The site on this plasmid stabilization protein, from the Parcubacteria group, posed a problem of mixed chemistry. Nonpolar side chains from helix, strand and loop lay among polar groups and the chain's amino terminus, and a binder had to cover the former without leaving the latter buried and unpaired. All structures and binding effects described here were computed, and only experiment could confirm them.

Target sequence: MTRIFFRPKALAGLGVAPRKYQLIINEAIRILEQGLFPPHTKKLEDSMDGYRTRVGRWRILFTLKSGEIEVVDIFLKKGKSDYKRRY

Starting antibody Fv: VH: QVQLQQSGDDLVKPGASVKLSCKASGYTFTDHHIDWIKQRPGQGLEWIGRINPKSGTTYYNEIFKGKATLTVDISSSTAYIQLSSLSSEDSAVYFCARLLPYYNALGYWGQGTSVTVSS VL: DIQMTQSPASLSASVGETVTITCRTSGDKNGIMAWYQQKQGKSPQLLVYNTKNLADGVPSRFSGSGSVTQYTLKISSLQPEDFGNYYCQHLNHESTTFGGGTKVEIK

Heavy- and light-chain residues carry the prefixes H: and L:, and target residues have none. Numbering runs sequentially along each chain. Each design was made from the running best and replaced it only if predicted to bind better.

The first design carried H:L99→I in CDR-H3. The leucine had no assignable contacts, because the starting Fv could not be placed reliably on the target. Predicted binding was judged better, and this design became the running best. H:I99 packed against G35 and L36 in the target loop. Isoleucine is as nonpolar as leucine but branches nearer the backbone, which may have suited this surface or steadied CDR-H3.

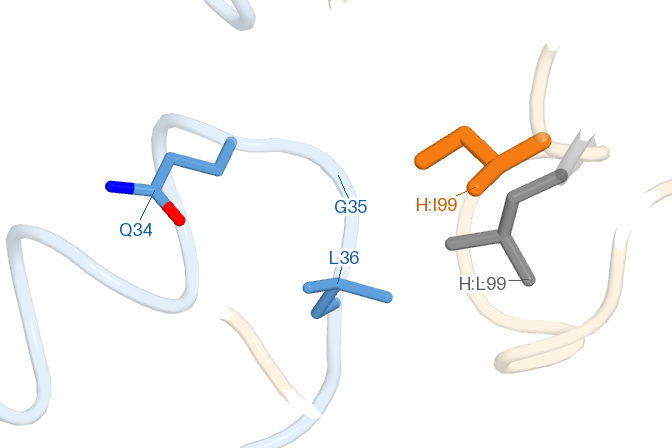
H:L99→I beside Q34, G35 and L36, with the old side chain in gray, the new one in orange and target residues in blue. These views use one predicted model apiece and draw its polar contacts as dashes; the discussion ignores those that don't recur across predictions.

L:L91→D replaced a CDR-L3 leucine that grazed L36. The prediction was a large loss of binding, and the complex no longer had a dependable pose. A carboxylate is costly to strip of water, and the nonpolar side chain of L36 could presumably offer nothing in return.

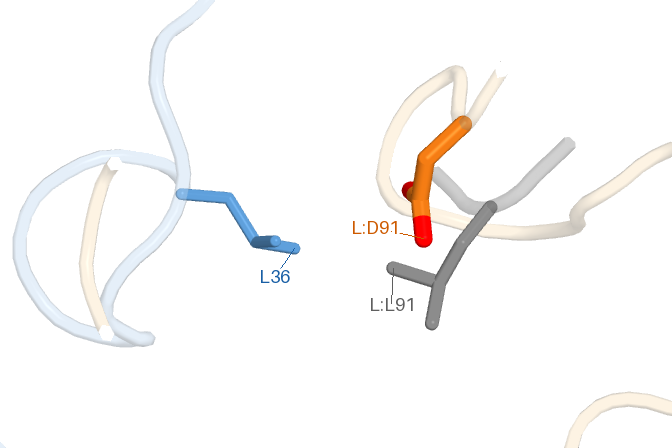
L:L91→D shown with L36.

H:T30→S/H:Y59→W/H:I99→A altered light contacts with M1 and R30, respectively, and the packing against G35 and L36. Binding probably deteriorated sharply, and no reliable pose emerged. Alanine may have been too small to cover the target loop, but its effect could not be separated from those of the other mutations.

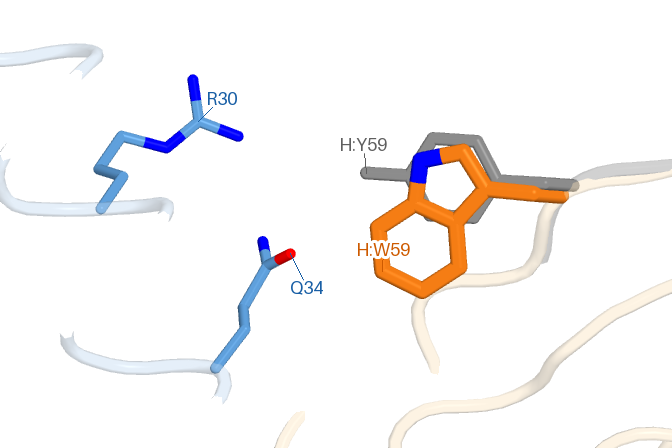
H:Y59→W near R30 and Q34, with the variant laid onto the earlier design's pose.

H:Y102→P changed a CDR-H3 tyrosine that packed against T2, L32, G35, L36, F37, L64 and I69. The tyrosine also hydrogen-bonded to T2 and the L32 backbone, while its own backbone bonded to that of G35. Predicted binding was judged far worse, with no credible placement on the target. Proline lacks the ring's reach, the hydroxyl and a backbone NH, so it likely gave up packing and hydrogen bonding together.

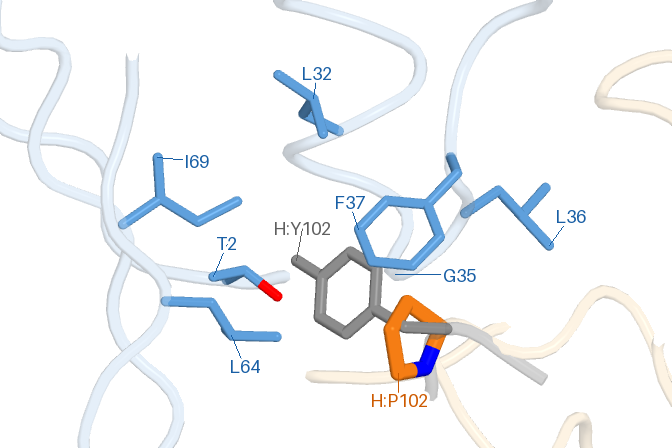
H:Y102→P among T2, L32, G35, L36, F37, L64 and I69, overlaid on the earlier design's pose.

Next door, H:P101→I replaced a proline that brushed G35. The prediction was much weaker binding, and the pose became uncertain. So slight a contact did not explain the loss. A side chain branched close to the backbone may have been awkward at this point in the loop.

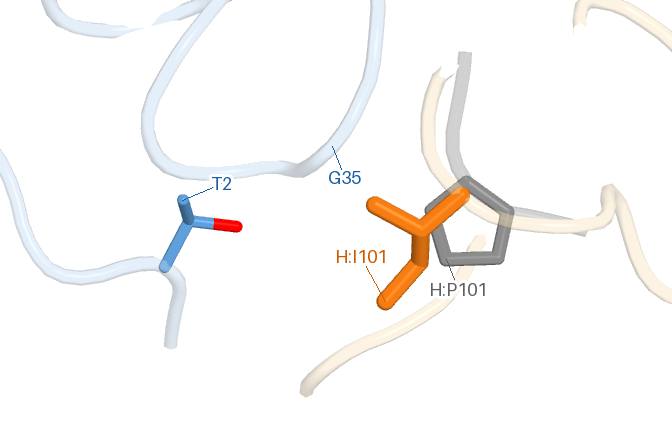
H:P101→I shown with T2 and G35.

H:Y102→W put a larger aromatic group in place of the tyrosine that lay in the nonpolar pocket and bonded to T2 and the L32 backbone. Binding probably weakened. Tryptophan packed against the same residues and kept the backbone bond to G35, but lost the hydrogen bonds to T2 and L32. This suggested that an aromatic ring could hold the pose, while the tyrosine hydroxyl added to the fit.

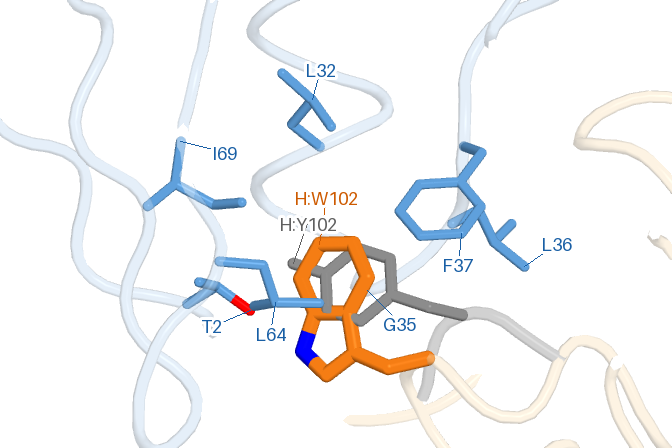
H:Y102→W among T2, L32, G35, L36, F37, L64 and I69.

H:I99→T/H:Y102→R/H:N104→D changed the isoleucine against G35 and L36, the pocket tyrosine, and an asparagine hydrogen-bonded to the F37 backbone. Predicted binding was judged far worse, and no pose could be trusted. Arginine would have brought charge into a largely nonpolar pocket, aspartate lacks asparagine's hydrogen-bond donor, and threonine offers less nonpolar surface. Any of these could have contributed.

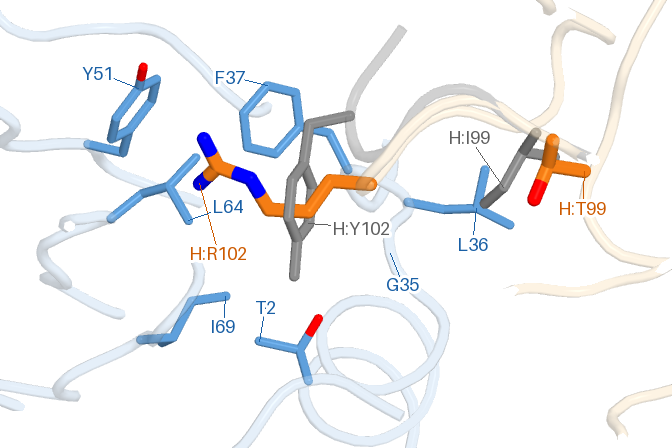
H:Y102→R and H:I99→T with T2, G35, L36, F37, Y51, L64 and I69, overlaid on the earlier design's pose.

In H:I99→P/L:N30→L/L:N92→D, the outgoing isoleucine covered G35 and L36, while the asparagines lightly touched H40 and L36, respectively. The prediction was a severe drop in binding, without a settled pose. Proline may have distorted CDR-H3, leucine removed a polar partner for H40, and aspartate put charge near L36, but no single cause was isolated.

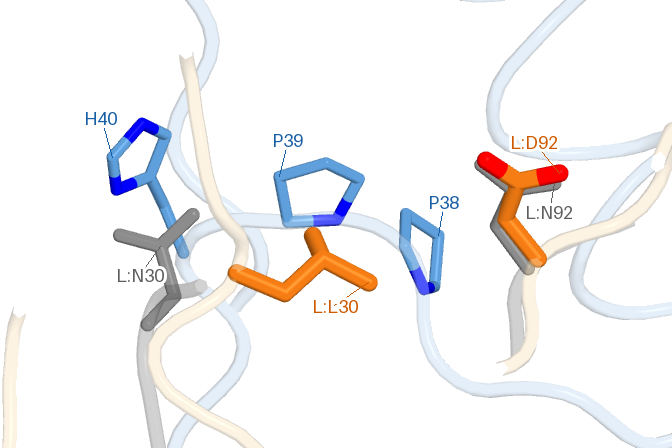
L:N30→L and L:N92→D near P38, P39 and H40, overlaid on the earlier design's pose.

L:L91→K introduced a positive charge at the leucine that grazed L36. Binding probably fell steeply, and the Fv could not be positioned reliably. Since aspartate had fared similarly, the likely problem was the replacement of a nonpolar side chain with a charge of either sign.

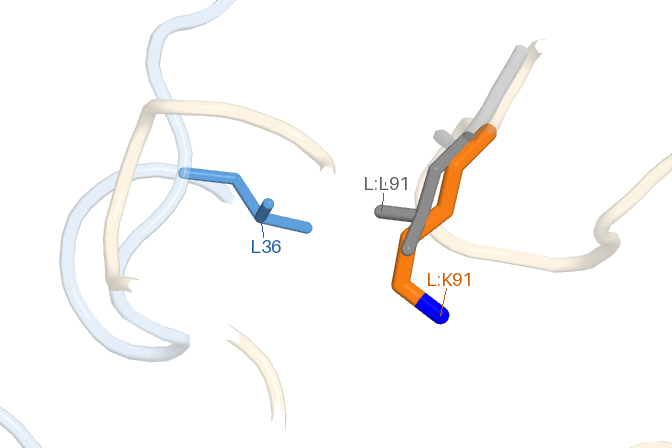
L:L91→K beside L36, overlaid on the earlier design's pose.

H:D31→I/H:I99→S/L:L91→Y replaced an aspartate hydrogen-bonded to the M1 backbone, the isoleucine on G35 and L36, and the leucine at the edge of L36. Predicted binding was judged far worse, and the pose was unresolved. A small polar residue and a bulky ring in place of aliphatic side chains may have spoiled the fit around L36, although the change near M1 could also have mattered.

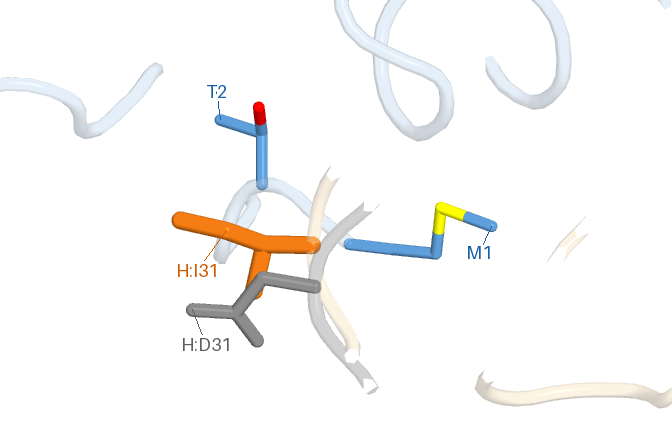
H:D31→I near M1 and T2, overlaid on the earlier design's pose.

L:I32→L changed a CDR-L1 residue that had no persistent contact with the target. The prediction was stronger binding, and the design became the running best, with H:I99 retained. L:L32 lightly touched F37 and P38. Moving the branch outward may have brought nonpolar surface within reach of these residues, though such faint contacts were at most a partial explanation.

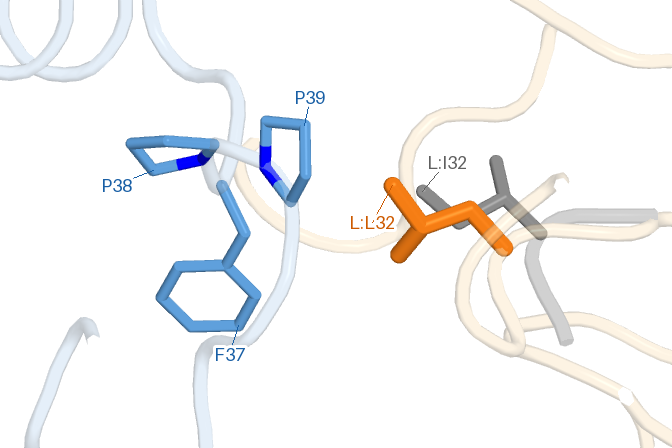
L:I32→L beside F37, P38 and P39.

H:P101→K placed a long, charged side chain at the proline that brushed G35. Binding probably declined, and the running best was kept. The lysine hydrogen-bonded to the M1 backbone and packed against G35, but H:I99 lost its own packing on G35. The new interactions apparently did not repay that loss or the removal of proline's rigidity.

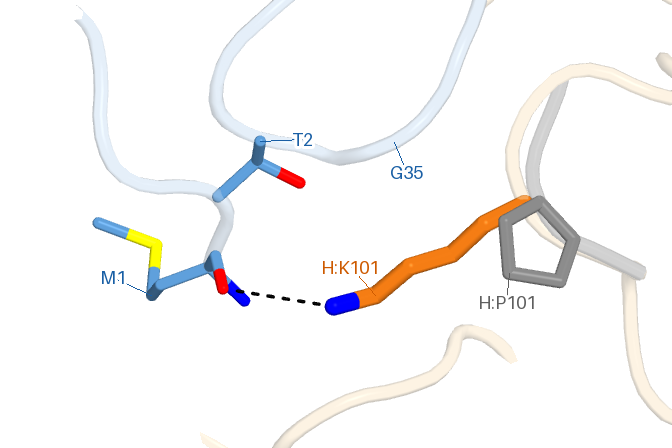
H:P101→K shown with M1, T2 and G35.

L:T51→A shortened a CDR-L2 residue with no lasting target contact. Predicted binding was judged about equivalent, so the mutation was not carried forward. Alanine also stayed clear of the target, consistent with a position outside the interface.

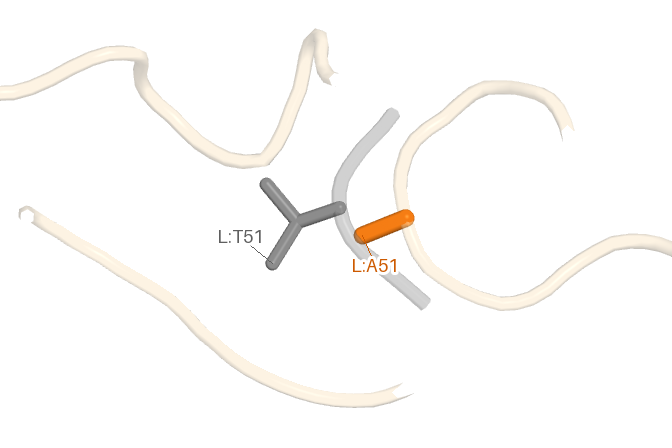
L:T51→A, with no target residue close enough to be drawn.

H:D31→M/H:H33→L/H:I99→N altered a light contact with M1, packing on Q34, and packing on G35 and L36, respectively. The prediction was reduced binding. H:M31 and H:L33 both packed against M1, but H:N99 only skimmed Q34, G35 and L36, and H:N104 lost its packing on L36. Added nonpolar contact at the terminus seemingly did not offset the looser hold on the loop, although the mutations were not tested separately.

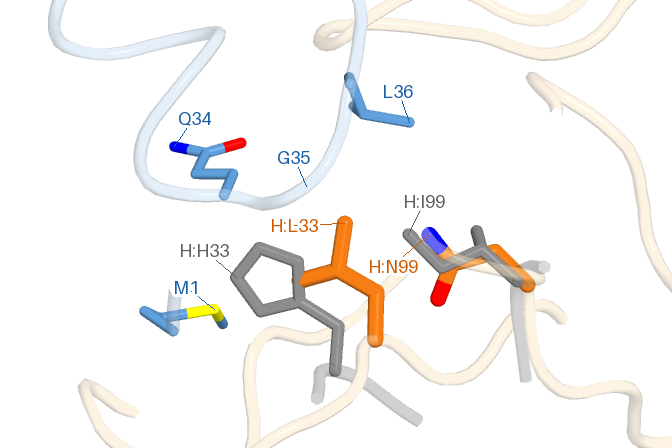
H:I99→N and H:H33→L with M1, Q34, G35 and L36.

H:T30→K replaced a CDR-H1 threonine that just reached M1. Binding probably weakened, and the lysine made no stable contact with the target. The lost contact was too light to explain this convincingly, though a positive charge near the target's amino terminus may have been unfavorable.

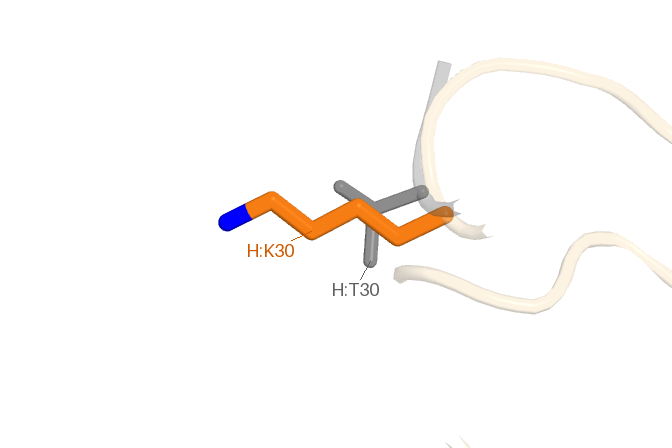
H:T30→K, with no target residue near enough to be drawn.

H:L100→I/H:P101→K/L:K29→S combined a change at the proline beside G35 with changes at two residues that had no regular target contact. Predicted binding was judged better, and all three mutations entered the running best. H:K101 packed on G35 and hydrogen-bonded to the M1 backbone and now also to T2, while H:I99 again lost its packing on G35. Neither H:I100 nor L:S29 engaged the target. Because H:P101→K alone had been unfavorable, one or both companions presumably acted indirectly, perhaps by reshaping CDR-H3 or removing a positive charge from CDR-L1.

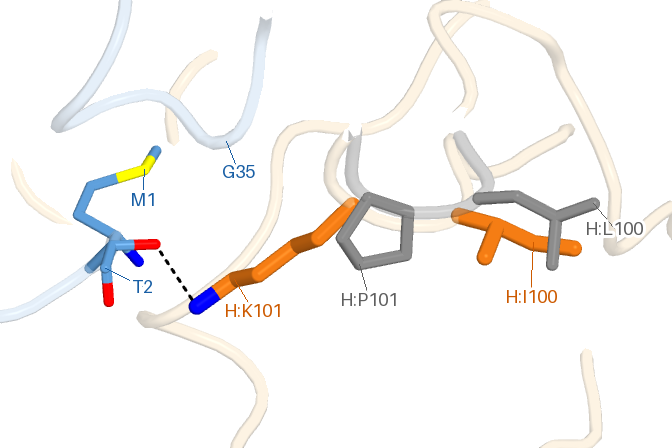
H:P101→K and H:L100→I with M1, T2 and G35.

H:Y102→I substituted an aliphatic side chain for the tyrosine, which still filled the pocket and bonded to T2, L32 and G35. The prediction was far weaker binding, with no trustworthy pose, and the running best stood. Taken with the proline and tryptophan designs, this implied that nonpolar character was insufficient without the reach and flat shape of an aromatic ring.

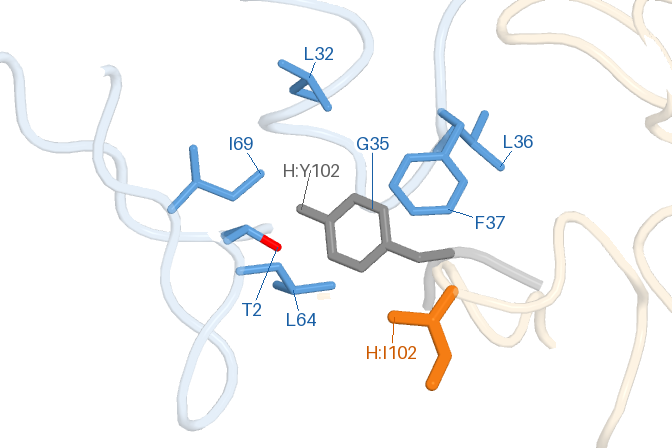
H:Y102→I among T2, L32, G35, L36, F37, L64 and I69, overlaid on the earlier design's pose.

The best design overall carried H:L99→I/H:L100→I/H:P101→K/L:K29→S/L:I32→L. It was predicted to bind far better than the starting Fv, and its interface was modelled with confidence.

Final sequence: VH: QVQLQQSGDDLVKPGASVKLSCKASGYTFTDHHIDWIKQRPGQGLEWIGRINPKSGTTYYNEIFKGKATLTVDISSSTAYIQLSSLSSEDSAVYFCARIIKYYNALGYWGQGTSVTVSS VL: DIQMTQSPASLSASVGETVTITCRTSGDSNGLMAWYQQKQGKSPQLLVYNTKNLADGVPSRFSGSGSVTQYTLKISSLQPEDFGNYYCQHLNHESTTFGGGTKVEIK

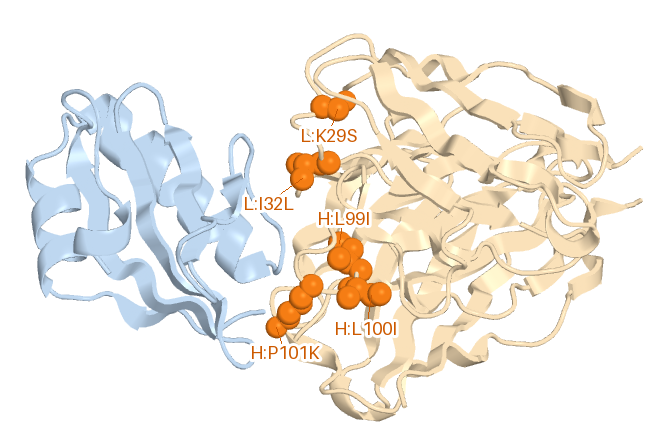
The final complex, with the target in pale blue, the binder in pale orange and side chains that differ from the start as orange spheres.

The predictions favored an interface centered on H:Y102, with an aromatic ring in the pocket lined by L32, F37, L64 and I69, a hydroxyl for T2 and the L32 backbone, and a main-chain bond to G35. Around L36 they favored aliphatic packing from H:I99 and L:L91, alongside H:N104, whose neutral amide suited both that packing and a bond to the F37 backbone. Leucine was preferred to isoleucine at L:32, near F37 and P38.

The rim took more polar partners. At the target's amino terminus, H:K101 bonded to M1 and T2 but was favored only in the design that also had H:I100 and L:S29. H:D31 made a backbone bond to M1, H:N52 packed on M1, and H:H33 covered M1 and Q34. L:N30 met P39 and bonded to H40, while L:H93 bonded to E27 and packed on I31, although neither was tested alone.

The predictions argued against replacing H:Y102, particularly with a nonaromatic residue, and against charge at L:91, isoleucine at H:101 and lysine at H:30. Small, polar or proline residues at H:99 appeared only in unfavorable combinations, so the case against them was less direct. Overall, the models favored keeping the aromatic anchor and the nonpolar cover on L36 intact while refining the shapes of the side chains around them.